# A minibinder against a Hymenobacter DUF4240 protein

One tyrosine stood out on our target, a DUF4240 domain-containing protein from Hymenobacter. It sat on a helix, with several residues of a 71-residue minibinder gathered around it. Nothing was assayed: every structure and every effect on binding came from a model.

The target: MEKEWKMDKQYWRSMWLSSIAELTNLDLQIEKWLDASNANPHWGYVEFMCCYFDDVFQGRKYEDFLSDGWISEAEYDCVKDWHELLDAHKAPNNENYNDLAIVNDLEWRRIVAIGVIAKEQLIKLLPSDEASQLRS

The starting binder, our initial lead: QRRLTPEERERKLAEVAAAIRERGLPDEEAAYVLRLAERVIEKDGKAGLSVELIFQRFRSRKSKGVLFLKR

A model of the two together, with the target as the first chain:
Amino acid sequence: MEKEWKMDKQYWRSMWLSSIAELTNLDLQIEKWLDASNANPHWGYVEFMCCYFDDVFQGRKYEDFLSDGWISEAEYDCVKDWHELLDAHKAPNNENYNDLAIVNDLEWRRIVAIGVIAKEQLIKLLPSDEASQLRS
Amino acid sequence: QRRLTPEERERKLAEVAAAIRERGLPDEEAAYVLRLAERVIEKDGKAGLSVELIFQRFRSRKSKGVLFLKR
């Protein structure tokens, strides 16, 4: 019988920030997504998106985490627009496993660049240990 | 929240291996879960990481049909 797992706030925030760091780092994406030895699980576009949308949110929304006090309004305001662009993104030709096409796609590169700006604004609000996590 | 030490990492992986055996996972799923655990520890290997989180991620990927998508 499986026990329902409850994540503590500090661990959730660490997971949230590590996912933002991955999704805003195009060099890391090029390195990891195109590595032929990176198979099953393949750590590409689909997995990075699952880590963010599925593992961090677990079926909830930012509004739920705001309500619980796990993020602030100011923190949400930094990432809100980037989050919506990320959520609406469609891989070229709907080929979610064509990582080469995705890292070269102009729309994706723009979403990543918007994410970098959001990340830099978020760093200004975070406690120093969390800000350091995003700077690396 | 501090990163797991190398010793804590090895204990966490041993716990995952034991849980795989207890659940009786088929060999290919067991291999997948072990590689997933290594990646999760690499990304989010801090004191709050639990074996349950790793299996929750596995179930999420399995229910979405994304396991073994690379032929």

That tyrosine was Y11. Throughout, mutated residues belong to the binder and their contact partners to the target, unless I say otherwise.

## The S18 region and the acidic patch

We began with R35K, D44M, S50Q and R61K. R35 had hydrogen-bonded to N40's backbone, D44 to Y11 and S18; S50 grazed W5, and R61 formed salt bridges with E47 and D55. This binder was predicted to bind far more weakly than the current lead. It had no reliable pose, leaving the cause open.

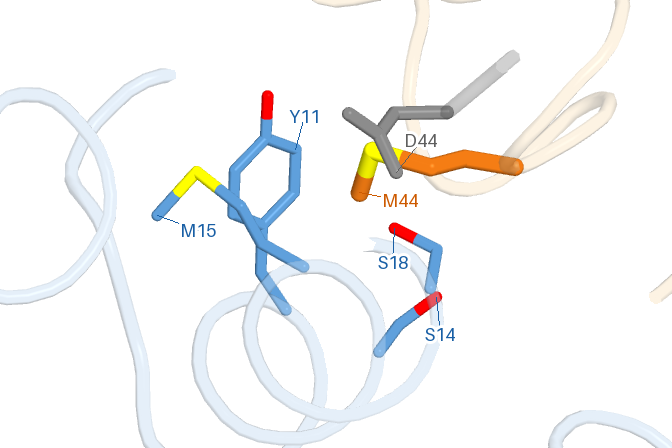
D44M near Y11, M15 and S18, with the old side chain gray, the new orange and target residues blue. Dashes in these pictures mark polar contacts in a single prediction; the discussion ignores those that don't recur across predictions.

Next came L36T, L49M, L53M and R61Q. L36 had brushed W43, L49 and L53 lay against Y11, and R61 bridged the acidic pair E47 and D55. The variant was predicted to lower affinity sharply, and its placement was uncertain. Neutral glutamine cannot form salt bridges, which may have contributed.

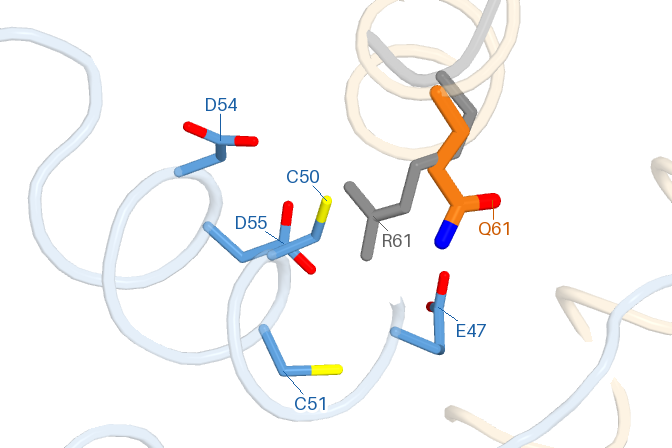
R61Q, overlaid on the earlier pose, near E47 and D55.

R39Q and K43Q changed helix 2, where R39 rested on W43 and K43 hydrogen-bonded to S18 and S19 beside E22. Of the two designs, the current lead was by far the better predicted binder. The variant found no clear pose; removing two positive charges near an acidic surface was plausibly costly.

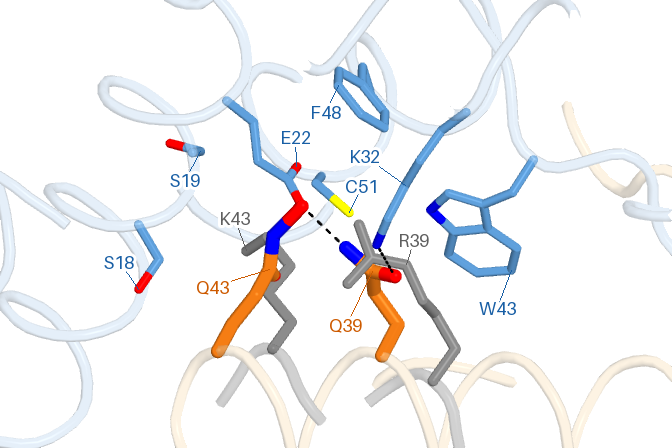
R39Q and K43Q near S18, S19, E22 and W43.

K43H and L49A altered that same serine-binding lysine and a leucine touching Y11. Predicted affinity stood far below the current lead's, without a dependable pose. Histidine lacks lysine's reach and steady charge, and alanine covers less of a ring; either could have mattered.

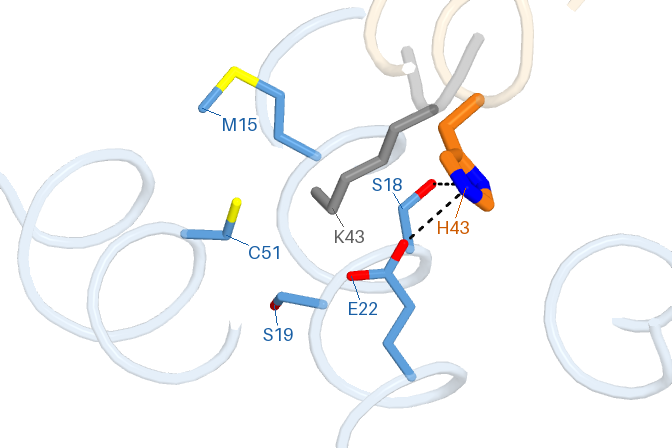
K43H beside S18, S19 and E22.

## The loops and their neighbouring helices

We then tried K46R and K70L. K46 had touched Y11 and hydrogen-bonded to S14 and Q133, while K70 lay against H42. The model judged binding better, and this design became the current lead. R46 now simply rested on Q133, L70 met N40, and the binder's R39 gained a hydrogen bond to P41's backbone. Closer packing along that target loop may have helped, though neither mutation was tested alone.

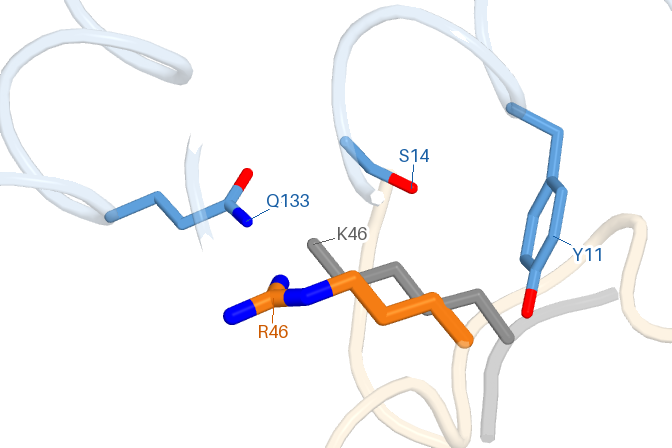
K46R with Y11, S14 and Q133.

On that background came R35V, D44E, A47P and L53E. R35 had held N40, D44 held Y11 and S18, A47 skimmed Y11, and L53 covered Y11 and M15. Relative to the current lead, the modelled interaction was much weaker, with no settled pose. A charge against those hydrophobic side chains was one possible cause.

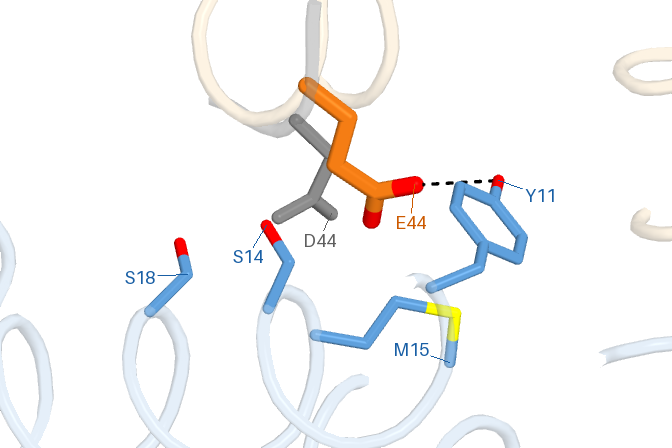
D44E beside Y11, M15 and S18.

R23L, E52Q, Q56Y and R61W followed. R23 had no lasting partner, E52 touched W5, Q56 hydrogen-bonded to Q58, and R61 paired with E47 and D55. This binder was expected to bind far more weakly, and could not be placed reliably. Tryptophan perhaps brought bulk where charge was needed.

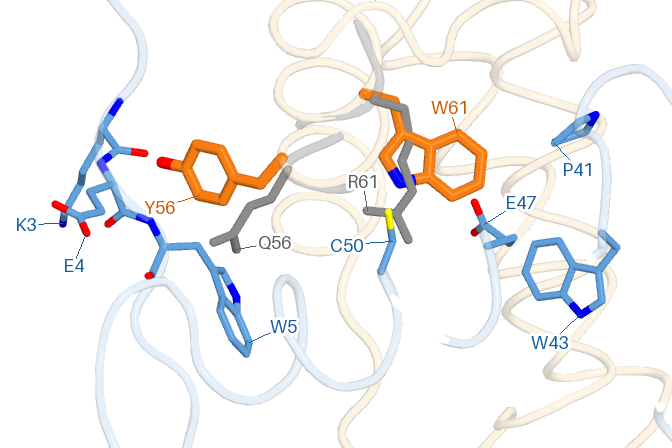
R61W and Q56Y, overlaid on the earlier pose, with W5, W43 and E47.

The next design combined Y32F, D44N, R46W and A47G. Y32 had lain on N40 and P41, D44 bonded to S18, R46 touched Q133, and A47 grazed Y11. The prediction marked it as strongly affinity-lowering, with an unresolved pose. Three changes crowded around one binder turn may have disturbed its shape.

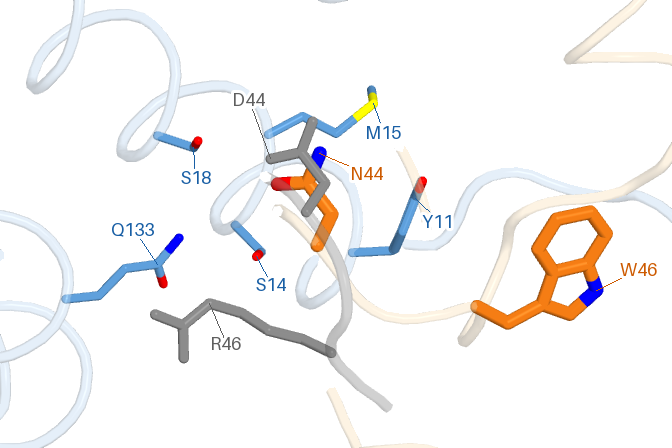
D44N and R46W near Y11, S18 and Q133.

E42L, R46E, S50A and R57M replaced residues that contacted K32, Q133, W5 and D55, respectively. Between this design and the current lead, the model greatly preferred the lead. No trustworthy pose emerged. The side chains behind two salt bridges, to K32 and D55, were gone, which offered a possible explanation.

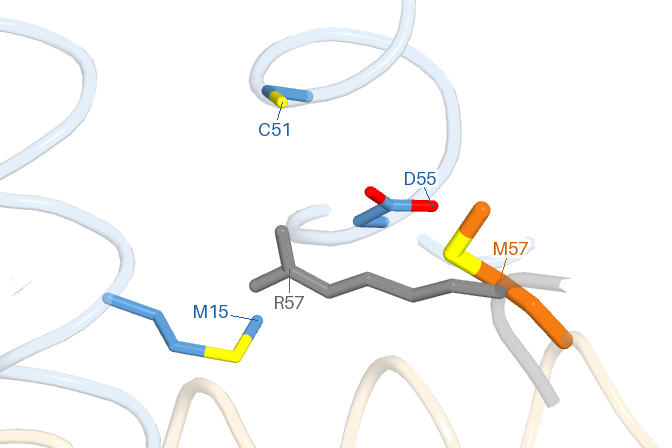
R57M, overlaid on the earlier pose, near M15, C51 and D55.

## Around N40 and D55

Y32F and R35K were then paired. Y32 had touched N40 and P41, and R35 bonded to N40's backbone. Predicted affinity stood about level with the current lead's, so we kept the lead. F32 preserved both contacts, K35 moved onto P41, and the binder's R39 lost its packing there. Apparently neither the hydroxyl nor R35's hydrogen bond was essential.

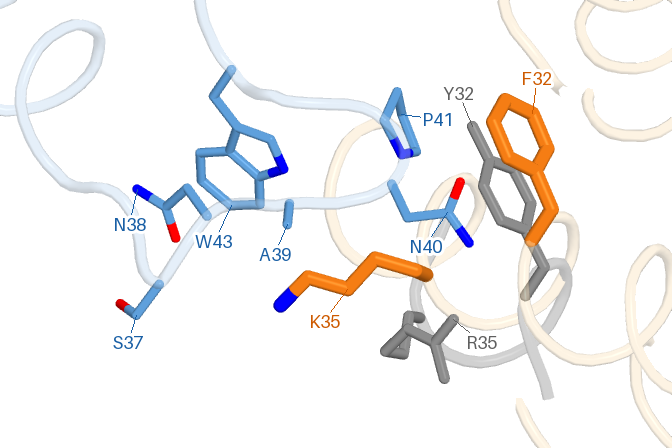
Y32F and R35K beside N40 and P41.

Next were Q1K, D44W, G48Y and R61N. Q1 had touched Q10 and S14, D44 bonded to Y11 and S18, G48 brushed D8 and Y11, and R61 bridged E47 and D55. The model judged binding far worse. The binder shifted: K1 had no steady partner, W44 and Y48 hydrogen-bonded to D55, and N61 to E47. The binder's K43 gained a salt bridge to E22 but lost its bond to S19, and its E15 approached the target's like-charged E2. The new contacts apparently could not repay the losses.

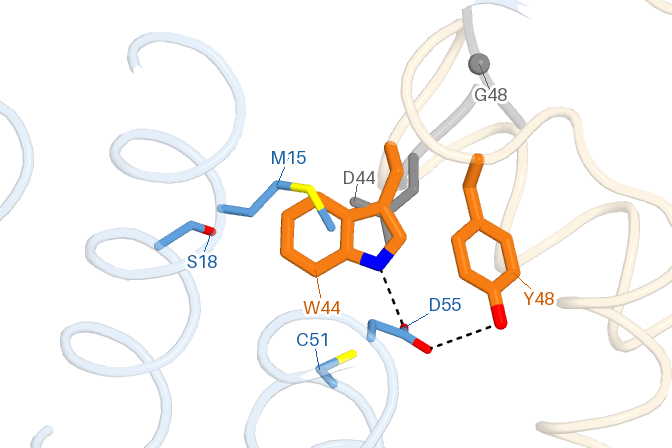
D44W and G48Y near M15, S18 and D55, with the old binder overlaid on the new pose.

Q1T, R35S, R57N and R61Y changed the residue touching Q10, the arginine on N40, and both arginines paired with D55. The predicted interaction became much weaker than the current lead's, and the pose was uncertain. Leaving D55 without either positive partner probably hurt.

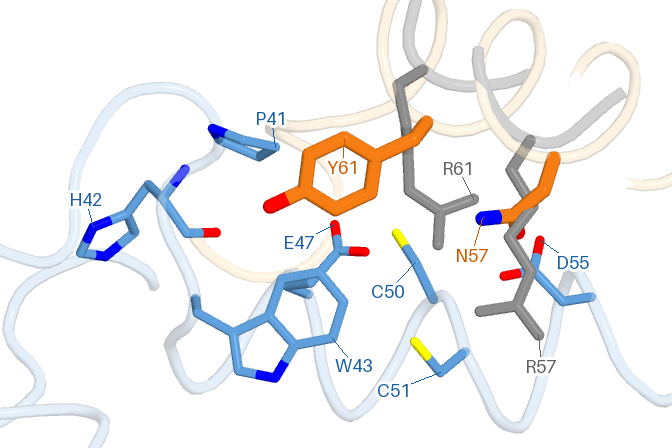
R57N and R61Y, overlaid on the earlier pose, near E47 and D55.

K43N, R46A, E52T and L69A shortened side chains touching S18 and S19, Q133, W5 and Y97, respectively. This binder was computed to bind far more weakly and lacked a convincing pose. Asparagine may have been too short to replace lysine at the serines.

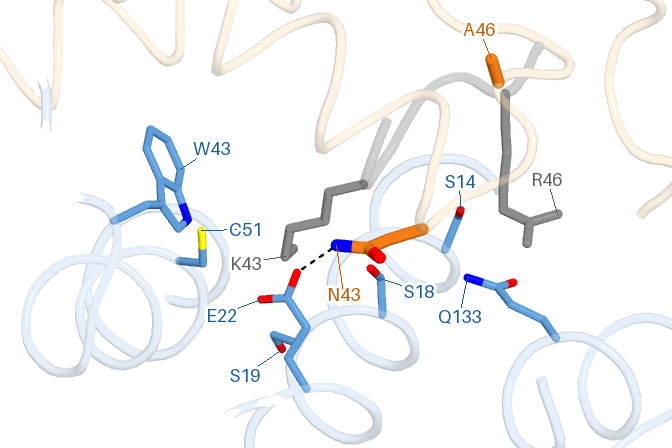
K43N and R46A with S18, S19, E22 and Q133.

We moved to R35D, A47W, R57N and S60G. R35 had bonded to N40 and R57 to D55, while A47 grazed Y11 and S60 grazed D54 and D55. The variant was predicted to cut affinity steeply, with no firm placement. Lost positive charge, or a helix loosened by glycine, could have contributed.

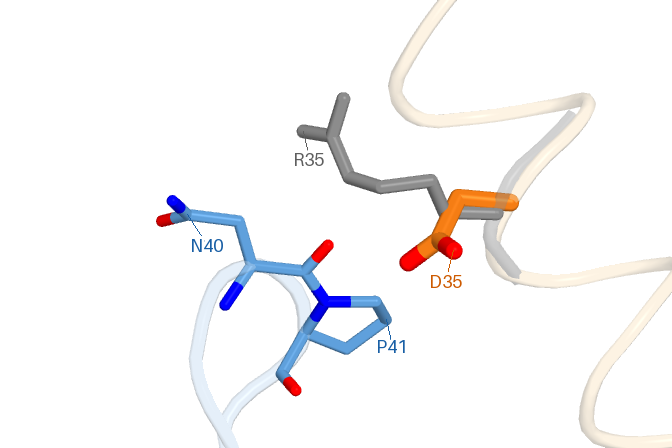
R35D, overlaid on the earlier pose, beside N40 and P41.

## Helix 3 and the flanking loops

Q56A and S60Y changed a glutamine hydrogen-bonded to Q58 and the serine skimming D54 and D55. Of the two designs, the current lead was much the stronger in prediction. Y60 lay against D54 and Q58 and bonded to G59's backbone. A56 touched W5, but the binder's S50 and E52 lost that tryptophan, and its R39 traded the P41 hydrogen bond for a salt bridge to E22. Losing the glutamine and those W5 contacts may have outweighed the gains.

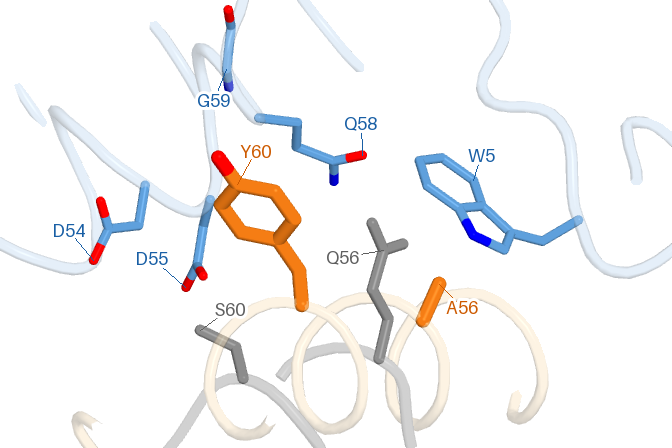
Q56A and S60Y with W5, D54, Q58 and G59.

R57E and L70Y replaced D55's salt-bridge partner and the leucine on N40. Modelled affinity fell far below the current lead's, and no pose was dependable. Glutamate facing aspartate would be expected to repel, though the tyrosine might also have interfered.

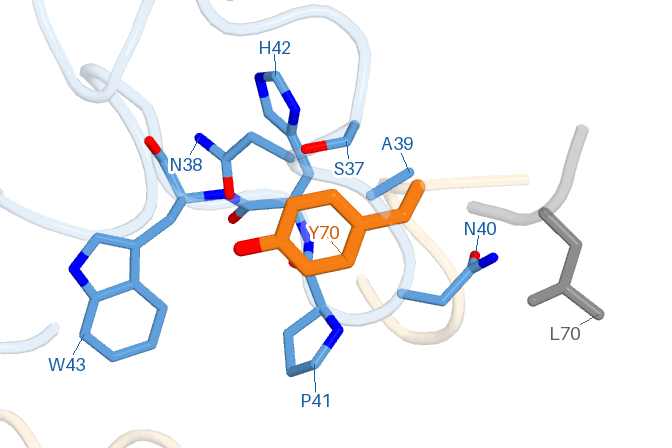
L70Y, overlaid on the earlier pose, near N40, P41 and H42.

Then came R35N, D44S, A47L and L69M. R35 had bonded to N40, D44 to Y11 and S18, A47 brushed Y11, and L69 touched Y97. Predicted binding was judged far worse. With the placement unresolved, contacts could not tell us why.

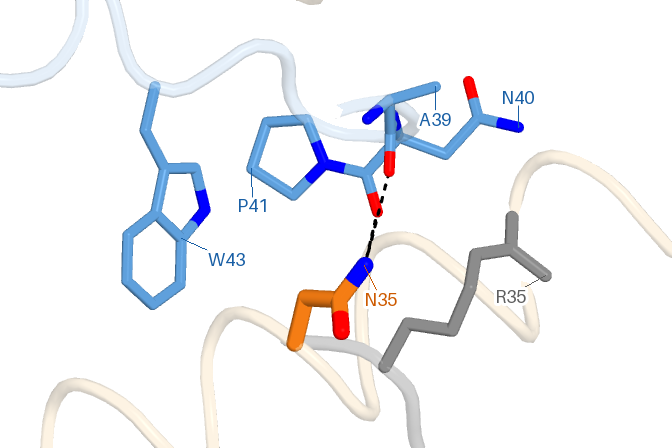
R35N near A39, N40 and P41.

Another design combined Y32F, I41V, L53I and S60Y. Y32 had rested on N40 and P41, I41 had no steady partner, L53 covered Y11 and M15, and S60 skimmed D54 and D55. Relative to the current lead, the predicted interaction was stronger, and we carried all four forward.

The pose shifted. Neither F32 nor V41 held a steady contact, but I53 reached K6, M7 and Y11, and Y60 lay across D54, Q58 and G59, bonding to G59's backbone. The binder's R39 left P41 for F48 and a salt bridge with E22. Broader packing plausibly helped. Yet Y60 had made similar contacts alongside Q56A, so it alone could not explain the result.

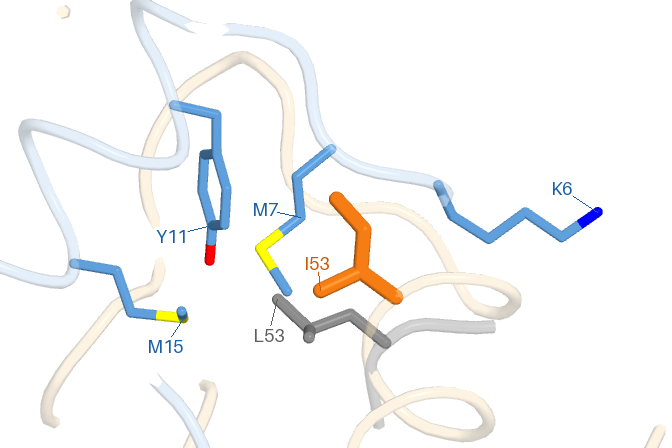
L53I with K6, M7, Y11 and M15.

## The whole interface

That design was the best overall, carrying Y32F, I41V, K46R, L53I, S60Y and K70L. It had a confidently modelled interface and far better predicted binding than the start.

Its sequence: QRRLTPEERERKLAEVAAAIRERGLPDEEAAFVLRLAERVVEKDGRAGLSVEIIFQRFRYRKSKGVLFLLR

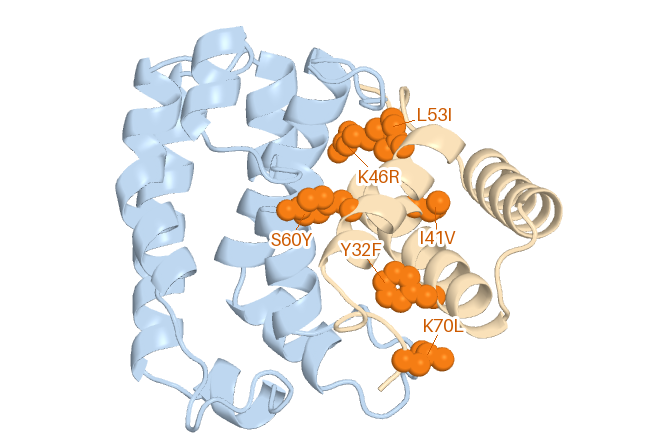
The final complex, target pale blue and binder pale orange, with side chains that differ from the start as orange spheres.

So what did this target want? Because mutations came in groups, these preferences are inferences. The predictions favored long, positive binder side chains: R57 and R61 at the target's D55 and E47, R39 at E22, and K43 reaching S18 and S19. They favored keeping the binder's D44 beside S18, and hydrophobic residues at 49 and 53 against the target's Y11. Binder Y60 suited the target's Q58 loop in a design that retained Q56, while binder position 32 tolerated phenylalanine.

The predictions argued against neutralizing or reversing those positive charges, replacing the binder's D44, or adding bulky rings around its 44–48 turn. Every design that did so had much weaker predicted binding, even one that made new hydrogen bonds.